# Nanobody substitutions against a Cyanophyceae FHA domain-containing protein

Target, an FHA domain-containing protein from Cyanophyceae (possibly one domain of it): MSQPTQPDSVTQLQAHQPRLVHVRTGTVVQIPRHQNVLLMGKPNDHLPPDINVAVFPDADVVSRIHARLVVQDAQLAIEDMGSTNGTYVNGQRLRPGERCSLQVGDWIALGKEDKVTFLLQQE

Starting nanobody, numbered sequentially along its chain: EVQLVESGGGLVQPGGSLRLSCVGSGRTYRPRSTGWYRQAPGQEPEFLARILSDGDTGYADSVKGRFTISRDLAKSTVYLQMDYLKPEDTAVYYCNALIRGYRGSAWGQGTQVTVSS

Structure prediction before any mutation:
């Protein structure tokens, strides 16, 4: 199965392609190097998501405009976009407007804890 | 530190049953999610089942109806009951936990299940 997670994992995004792995299904979601902001959520008429989570089980807990990933200077962060059920990093719910820095090994849940959860990895 | 230890694997005939155990330990071991995965040689790991802290369960389609996840909170143990085993169920079985405040997931060392044809 997946490699052991280490607390001191390398966080240099430019040297290693970051990716999200959907924990339940193992589906890999690539994080494009050319975009500074990636919207996570479900399809809607006005602001289509960059990361469409409607394809995953239990996606009913996810808002159409749920969260965004911010990529800046080899750093990755996440913000909640006013979602109904919240955004969680390692089990801690983000406050409105909070930008939480991410490191390899962090897990991100959209909505309730483990229902729609991604593990941040490097290739 | 958090540790997970799997047990209950072994050799079984097709159609047989096994019950795997995943015992968690550590300072304040309180998983938000515990699940089971398996990996056969040369293959990608496969999700099987999970149980959340509130008792909600989920299963992969490939094992639904044959495998049952359950837990004993007093023993910090999560079980995988595997019935009607087939040769294609042969793999190393791993338990995995997501724990609040813990970066990444905790994995056990695995337990071998072999279903002879």
């Amino acid at each position: 199965m997946s490699q052991p997670t280490q607390p001191d994992s390398v966080t240099q995004l430019q040297a290693h392609q970051p990716r999200l792995v959907h924990v339940r299904t193992g589906t890999v979601v690539q994080i494009p190097r050319h975009q500074n902001v990636l919207l996570m959520g479900k399809p809607n008429d006005h602001l289509p998501p960059d990361i469409n989570v409607a394809v995953f089980p239990d996606a009913d807990v996810v808002s159409r405009i749920h969260a965004r990933l911010v990529v800046q200077d080899a750093q990755l962060a996440i913000e909640d976009m006013g979602s109904t059920n919240g955004t969680y990093v390692n089990g801690q719910r983000l406050r409105p407007g909070e930008r939480c820095s991410l490191q390899v090994g962090d897990w991100i849940a959209l909505g309730k804890e483990d229902k729609v959860t991604f593990l941040l990895q490097q290739e | 530190e958090v540790q997970l230890v799997e047990s209950g694997g072994g050799l079984v005939q097709p159609g047989g049953s096994l019950r795997l155990s995943c015992v968690g330990s550590g300072r304040t071991y309180r998983p938000r999610s515990t699940g089971w995965y398996r990996q056969a040689p040369g293959q990608e790991p496969e999700f099987l089942a999970r149980i959340l802290s509130d008792g909600d369960t989920g299963y992969a389609d490939s094992v639904k109806g044959r495998f049952t996840i359950s837990r004993d909170l007093a023993k910090s143990t999560v079980y995988l009951q595997m019935d009607y085993l087939k040769p294609e169920d042969t793999a190393v079985y791993y338990c995995n936990a997501l724990i609040r405040g813990y970066r990444g997931s905790a994995w056990g060392q695995g337990t071998q299940v072999t279903v002879s044809s």

All structures and binding outcomes here are computer predictions, not measurements.

## Round 1: L to V at position 98

The starting design, the first reference, has no reliable pose, so its contacts are unknown. Does shortening L98 in its CDR3 help?

The calculation disfavors the substitution. The pose stays uncertain, leaving no contacts to explain why.

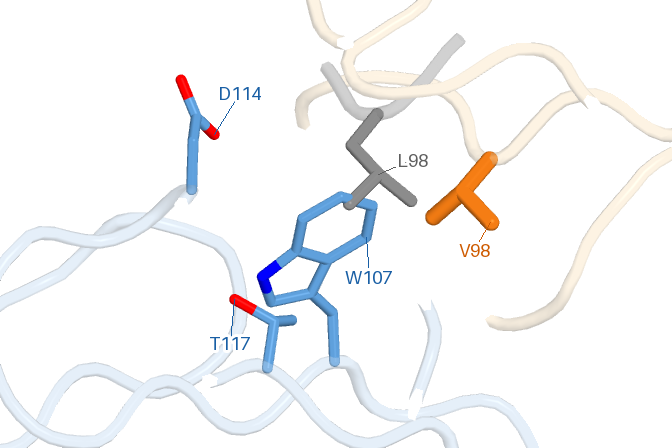
L to V at position 98, with the old side chain gray, the new one orange, and target W107, D114 and T117 blue. These views use one predicted model apiece and draw its polar contacts as dashes; some don't hold up in repeat predictions, and the text doesn't count them.

## Round 2: D to N at position 56, L to T at position 98

What if CDR2 loses a negative charge while CDR3 trades a hydrophobic side chain for a small polar one?

Predicted affinity is lower. Neither substitution can be blamed alone, and no dependable pose emerges.

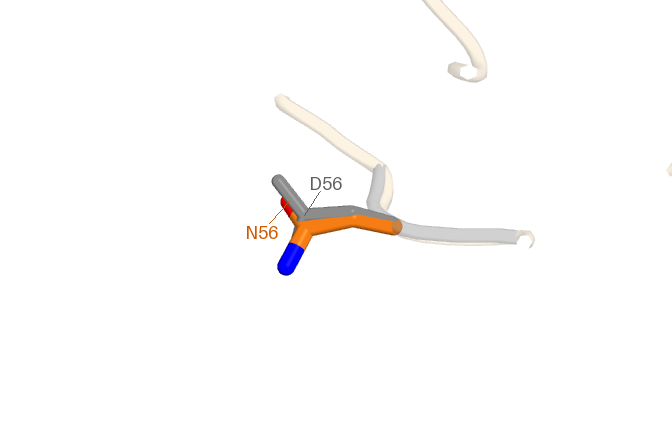
D to N at position 56, with the old binder overlaid on the new pose and no target residue nearby.

## Round 3: D to Y at position 56

How does an aromatic ring fare in place of the binder's acidic D56?

It underperforms in silico, for reasons the unsettled pose cannot reveal.

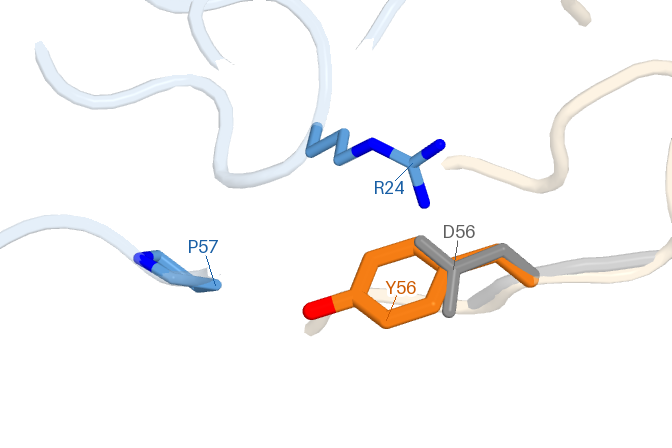
D to Y at position 56 near target R24 and P57, with the old binder overlaid on the new pose.

## Round 4: R to L at position 32, Y to W at position 59, R to K at position 103

What comes of removing a CDR1 charge, enlarging a CDR2 ring and swapping basic residues in CDR3?

The combination is predicted to weaken binding, and the binder's placement remains doubtful.

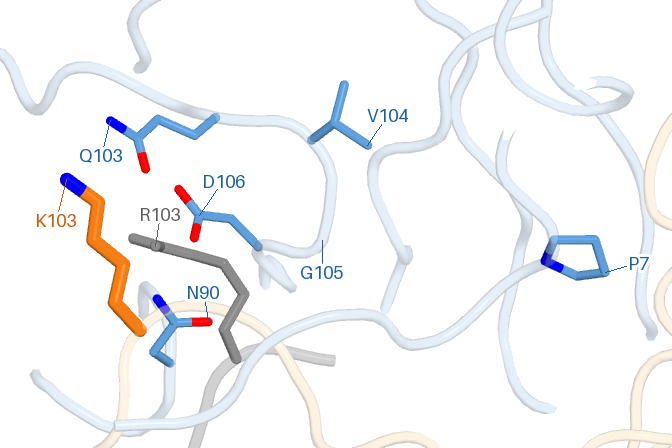
R to K at position 103 near target N90, Q103 and D106.

## Round 5: R to K at position 50, S to Y at position 105

Does a different positive group in CDR2, together with a bulky ring in CDR3, matter?

Predicted affinity is about the same, again without a trustworthy pose. The starting design remains the reference.

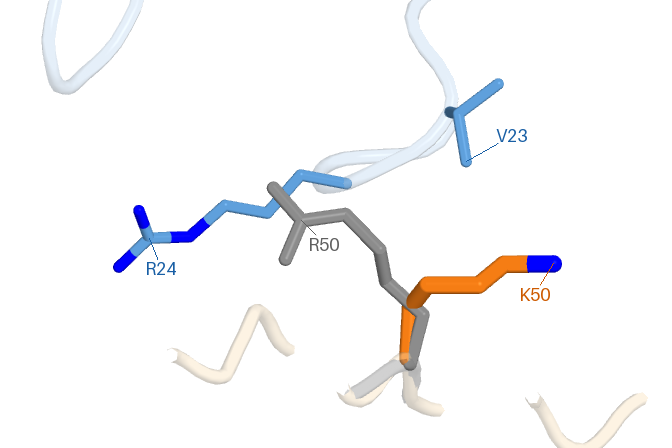
R to K at position 50 near target V23 and R24, with the old binder overlaid on the new pose.

## Round 6: D to Q at position 56, G to T at position 101

What happens when the binder's D56 becomes neutral and its flexible G101 gains a branched side chain?

The pair is disfavored by the calculation, with no reliable contacts to suggest a cause.

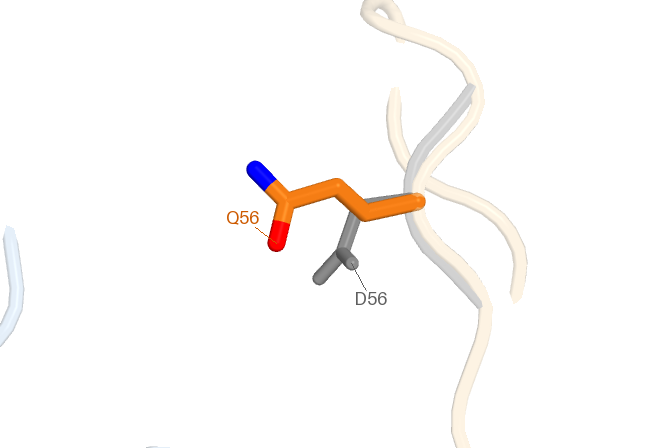
D to Q at position 56, with the old binder overlaid on the new pose and no target residue nearby.

## Round 7: D to Y at position 56, G to N at position 58, Y to D at position 59

Suppose CDR2's acid and ring trade places, with an amide added between them. What follows?

This is predicted to be harmful, and the pose is still unresolved. No substitution so far is carried forward.

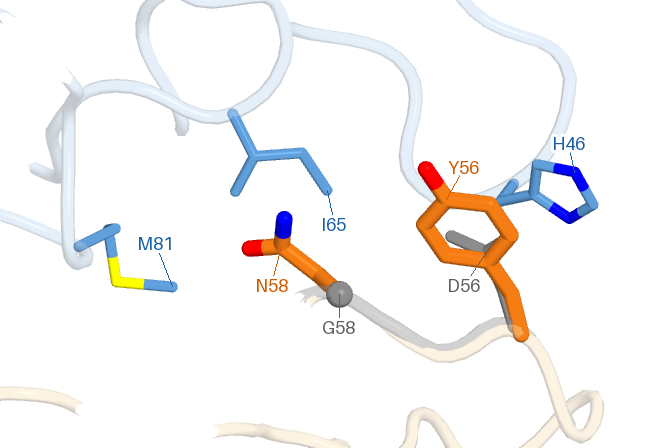
D to Y at position 56 and G to N at position 58 near target H46, I65 and M81, with the old binder overlaid on the new pose.

## Round 8: R to F at position 32, G to K at position 58

What if CDR1 exchanges a positive charge for a ring while CDR2 gains a long basic side chain?

The pair outperforms the start in silico and becomes the reference. A credible pose appears: binder F32 rests against target W107, E113 and D114, while binder K58 lies against target R24 and forms a salt bridge with target D58. Aromatic packing and charge pairing may both help, though their contributions cannot be separated.

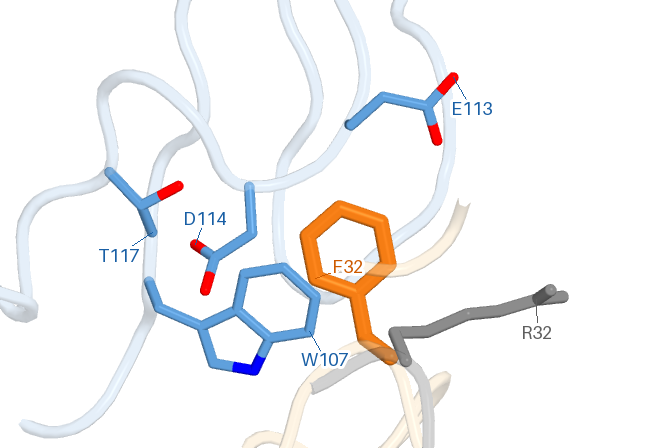
R to F at position 32 near target W107, E113, D114 and T117.

## Round 9: L to F at position 52, R to N at position 103, S to K at position 105

Binder L52 contacts target D114 and K115, and binder S105 grazes target L119. Binder R103 runs along target Q103 through D106, hydrogen-bonding to the first and salt-bridging the last. How does replacing all three fare?

Predicted affinity is far lower, and the pose becomes unreliable. The lost salt bridge is one plausible cause, crowding at binder position 52 another.

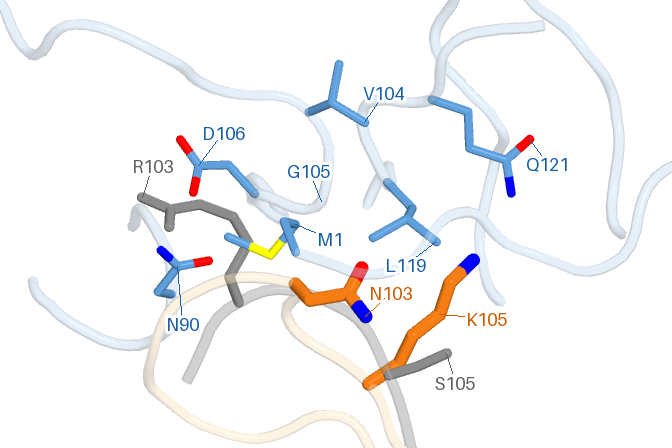
R to N at position 103 and S to K at position 105, overlaid on the earlier pose near target V104, G105, D106 and L119.

## Round 10: F to L at position 32

Binder F32 sits against target W107, E113 and D114. What does a nonaromatic hydrophobic residue do there?

It is predicted to weaken binding greatly, leaving no dependable pose. Because this substitution stands alone, it suggests that hydrophobicity is insufficient: the broad, flat ring probably fits target W107 better.

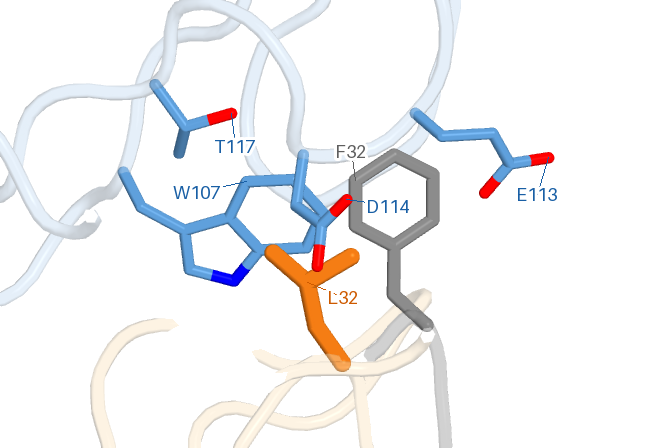
F to L at position 32 near target W107, E113, D114 and T117.

## Round 11: F to L at position 32, D to Y at position 54, L to F at position 98

Binder F32 and L98 both touch target W107, the latter also meeting target V23. Binder D54 lies against the similarly charged target E113. What does redistributing the rings do?

The calculation strongly disfavors it, and the pose is uncertain. Any relief of repulsion seems outweighed, and losing F32 could suffice to explain that.

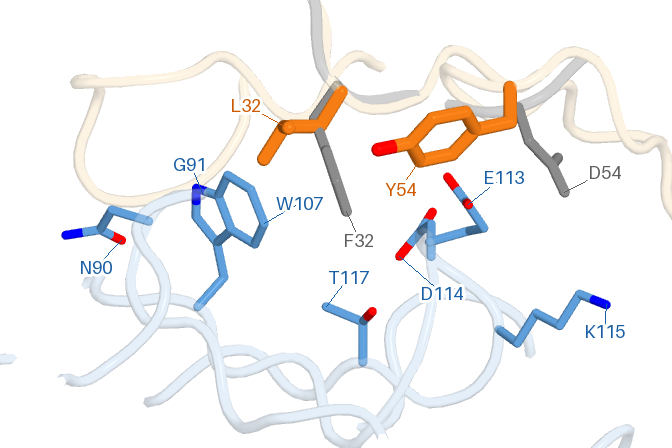
D to Y at position 54 and F to L at position 32, overlaid on the earlier pose near target W107, E113 and D114.

## Round 12: F to I at position 32, R to Q at position 103

What if a branched chain replaces the ring beside target W107, and an amide replaces the charge paired with target D106?

The variant underperforms badly in silico and cannot be placed reliably. Losing aromatic packing, the salt bridge or both may be responsible.

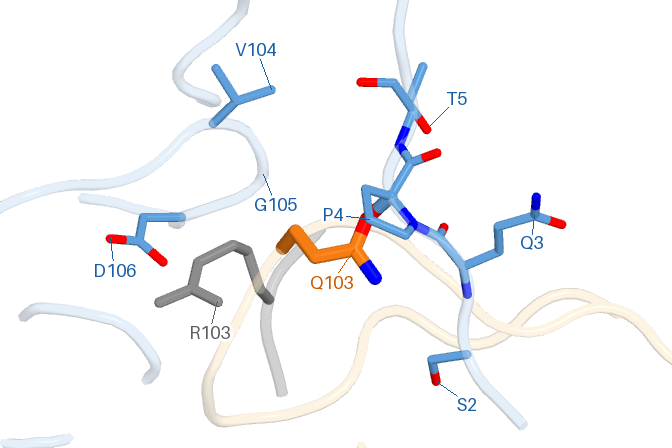
R to Q at position 103 near target residues including V104, G105 and D106.

## Round 13: R to I at position 50, G to S at position 104

Binder R50 salt-bridges target D114, and binder G104 shares a backbone hydrogen bond with target G105. How do their replacements fare?

Together they are predicted to be very harmful, with no settled pose. I50 cannot pair charges, and a side chain at binder position 104 may hinder the backbones' close approach. The round 8 design remains the reference.

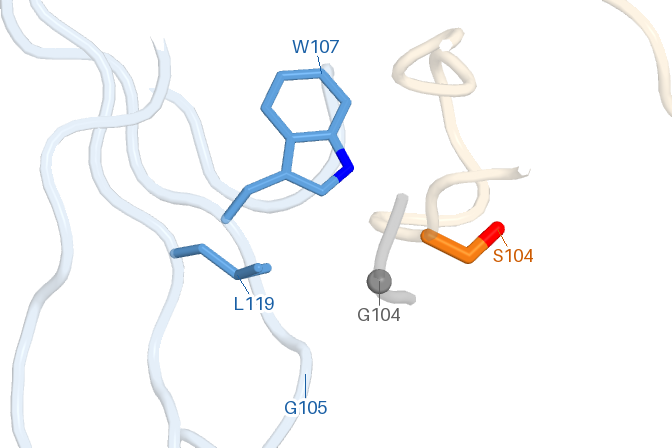
G to S at position 104, overlaid on the earlier pose near target G105, W107 and L119.

## Round 14: D to N at position 54, K to R at position 58, S to L at position 105

Binder D54 abuts target E113, binder K58 meets target R24 and D58, and binder S105 just reaches target L119. What do these three substitutions bring?

Predicted affinity is far higher, making this the reference. Binder N54 stays against target E113 and adds a backbone hydrogen bond to it. Binder R58 keeps the salt bridge and presses against target D58, despite the positive target R24 and K115 nearby. Binder L105 contacts target V23, and framework Y37 gains a hydrogen bond to target R24's backbone.

Reduced acid repulsion and added hydrophobic packing are plausible reasons, but no single substitution can take the credit.

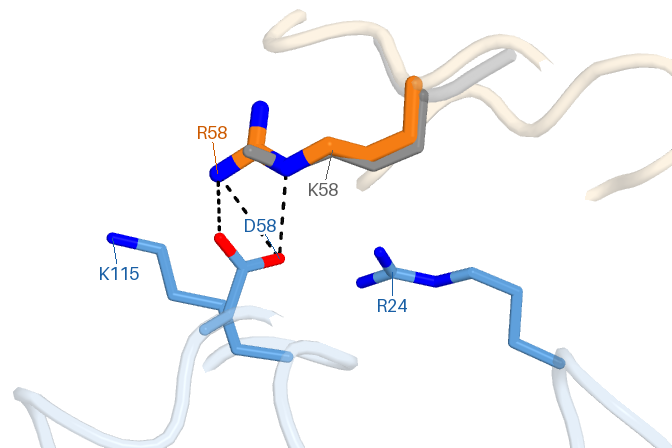
K to R at position 58 near target R24, D58 and K115.

## Round 15: L to F at position 98

Binder L98 nestles among target V23, W107 and T117. How does a larger, aromatic residue fare?

It is heavily disfavored by the calculation, and the pose becomes doubtful. The space probably cannot accommodate a rigid ring.

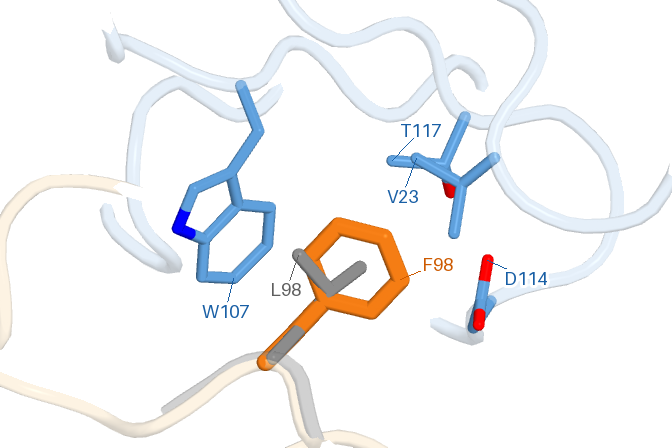
L to F at position 98, overlaid on the earlier pose near target V23, W107, D114 and T117.

## Round 16: I to V at position 99

Binder I99 only brushes target W107. Does trimming it matter?

The substitution is predicted to strengthen binding and joins the reference. V99 still only skims target W107, while binder R103 picks up contact with target V104. A subtle CDR3 adjustment is possible, but V99's own contacts do not explain the gain.

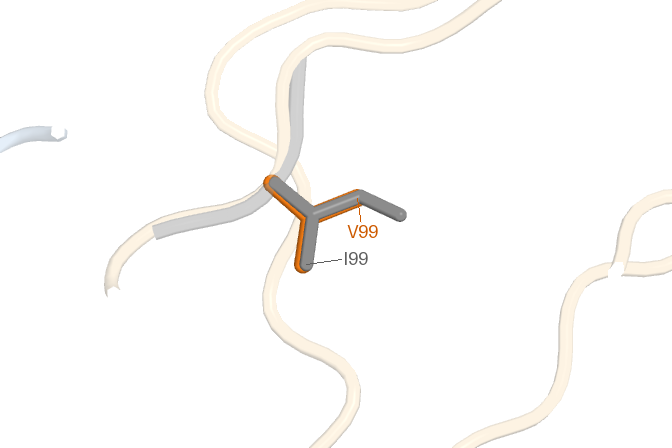
I to V at position 99, with no target residue close enough to draw.

## Round 17: R to N at position 50, L to V at position 98

Binder R50 pairs with target D114, and binder L98 touches target V23, W107 and T117. What happens when both are shortened?

Predicted affinity falls sharply and the pose is unreliable, so the reference stands. A lost salt bridge and looser hydrophobic packing could each contribute.

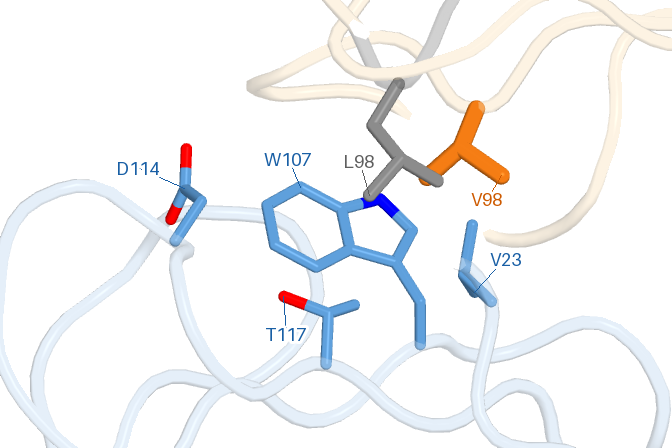
L to V at position 98 near target V23, W107, D114 and T117.

## What this target wants from a binder

The best design comes from round 16 and far outperforms the start in silico, with a confidently modelled interface. Its substituted residues are F32, N54, R58, V99 and L105.

Final sequence: EVQLVESGGGLVQPGGSLRLSCVGSGRTYRPFSTGWYRQAPGQEPEFLARILSNGDTRYADSVKGRFTISRDLAKSTVYLQMDYLKPEDTAVYYCNALVRGYRGLAWGQGTQVTVSS

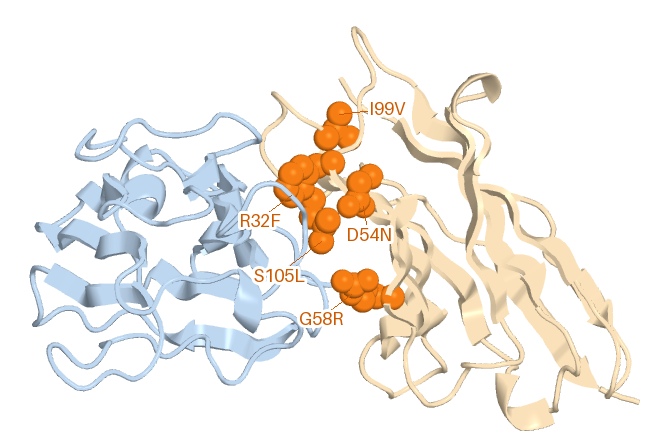
The final complex, with the target pale blue, the binder pale orange and side chains that differ from the start as orange spheres.

The predictions favor a hydrophobic center around target W107 and V23. The binder supplies it with an aromatic ring at position 32 and medium-sized aliphatic chains at 98 and 105, with V preferred over I at 99.

Around that center, the favored binder sets positive residues against acids: R50 with target D114, R58 with target D58, and R103 with target D106. Its neutral, polar S53 and N54 hydrogen-bond to target E113, as its S33 does to target D114. CDR3's G101, Y102 and G104 make backbone hydrogen bonds with target N90, W107 and G105, respectively, while framework Y37 and F47 engage target R24.

The clearest things to avoid, each tested alone in this pose, are L at binder position 32 and F at 98. Combined substitutions also argue, less directly, against removing the charges at 50 and 103, adding a side chain at 104, or leaving an acid at 54 beside target E113.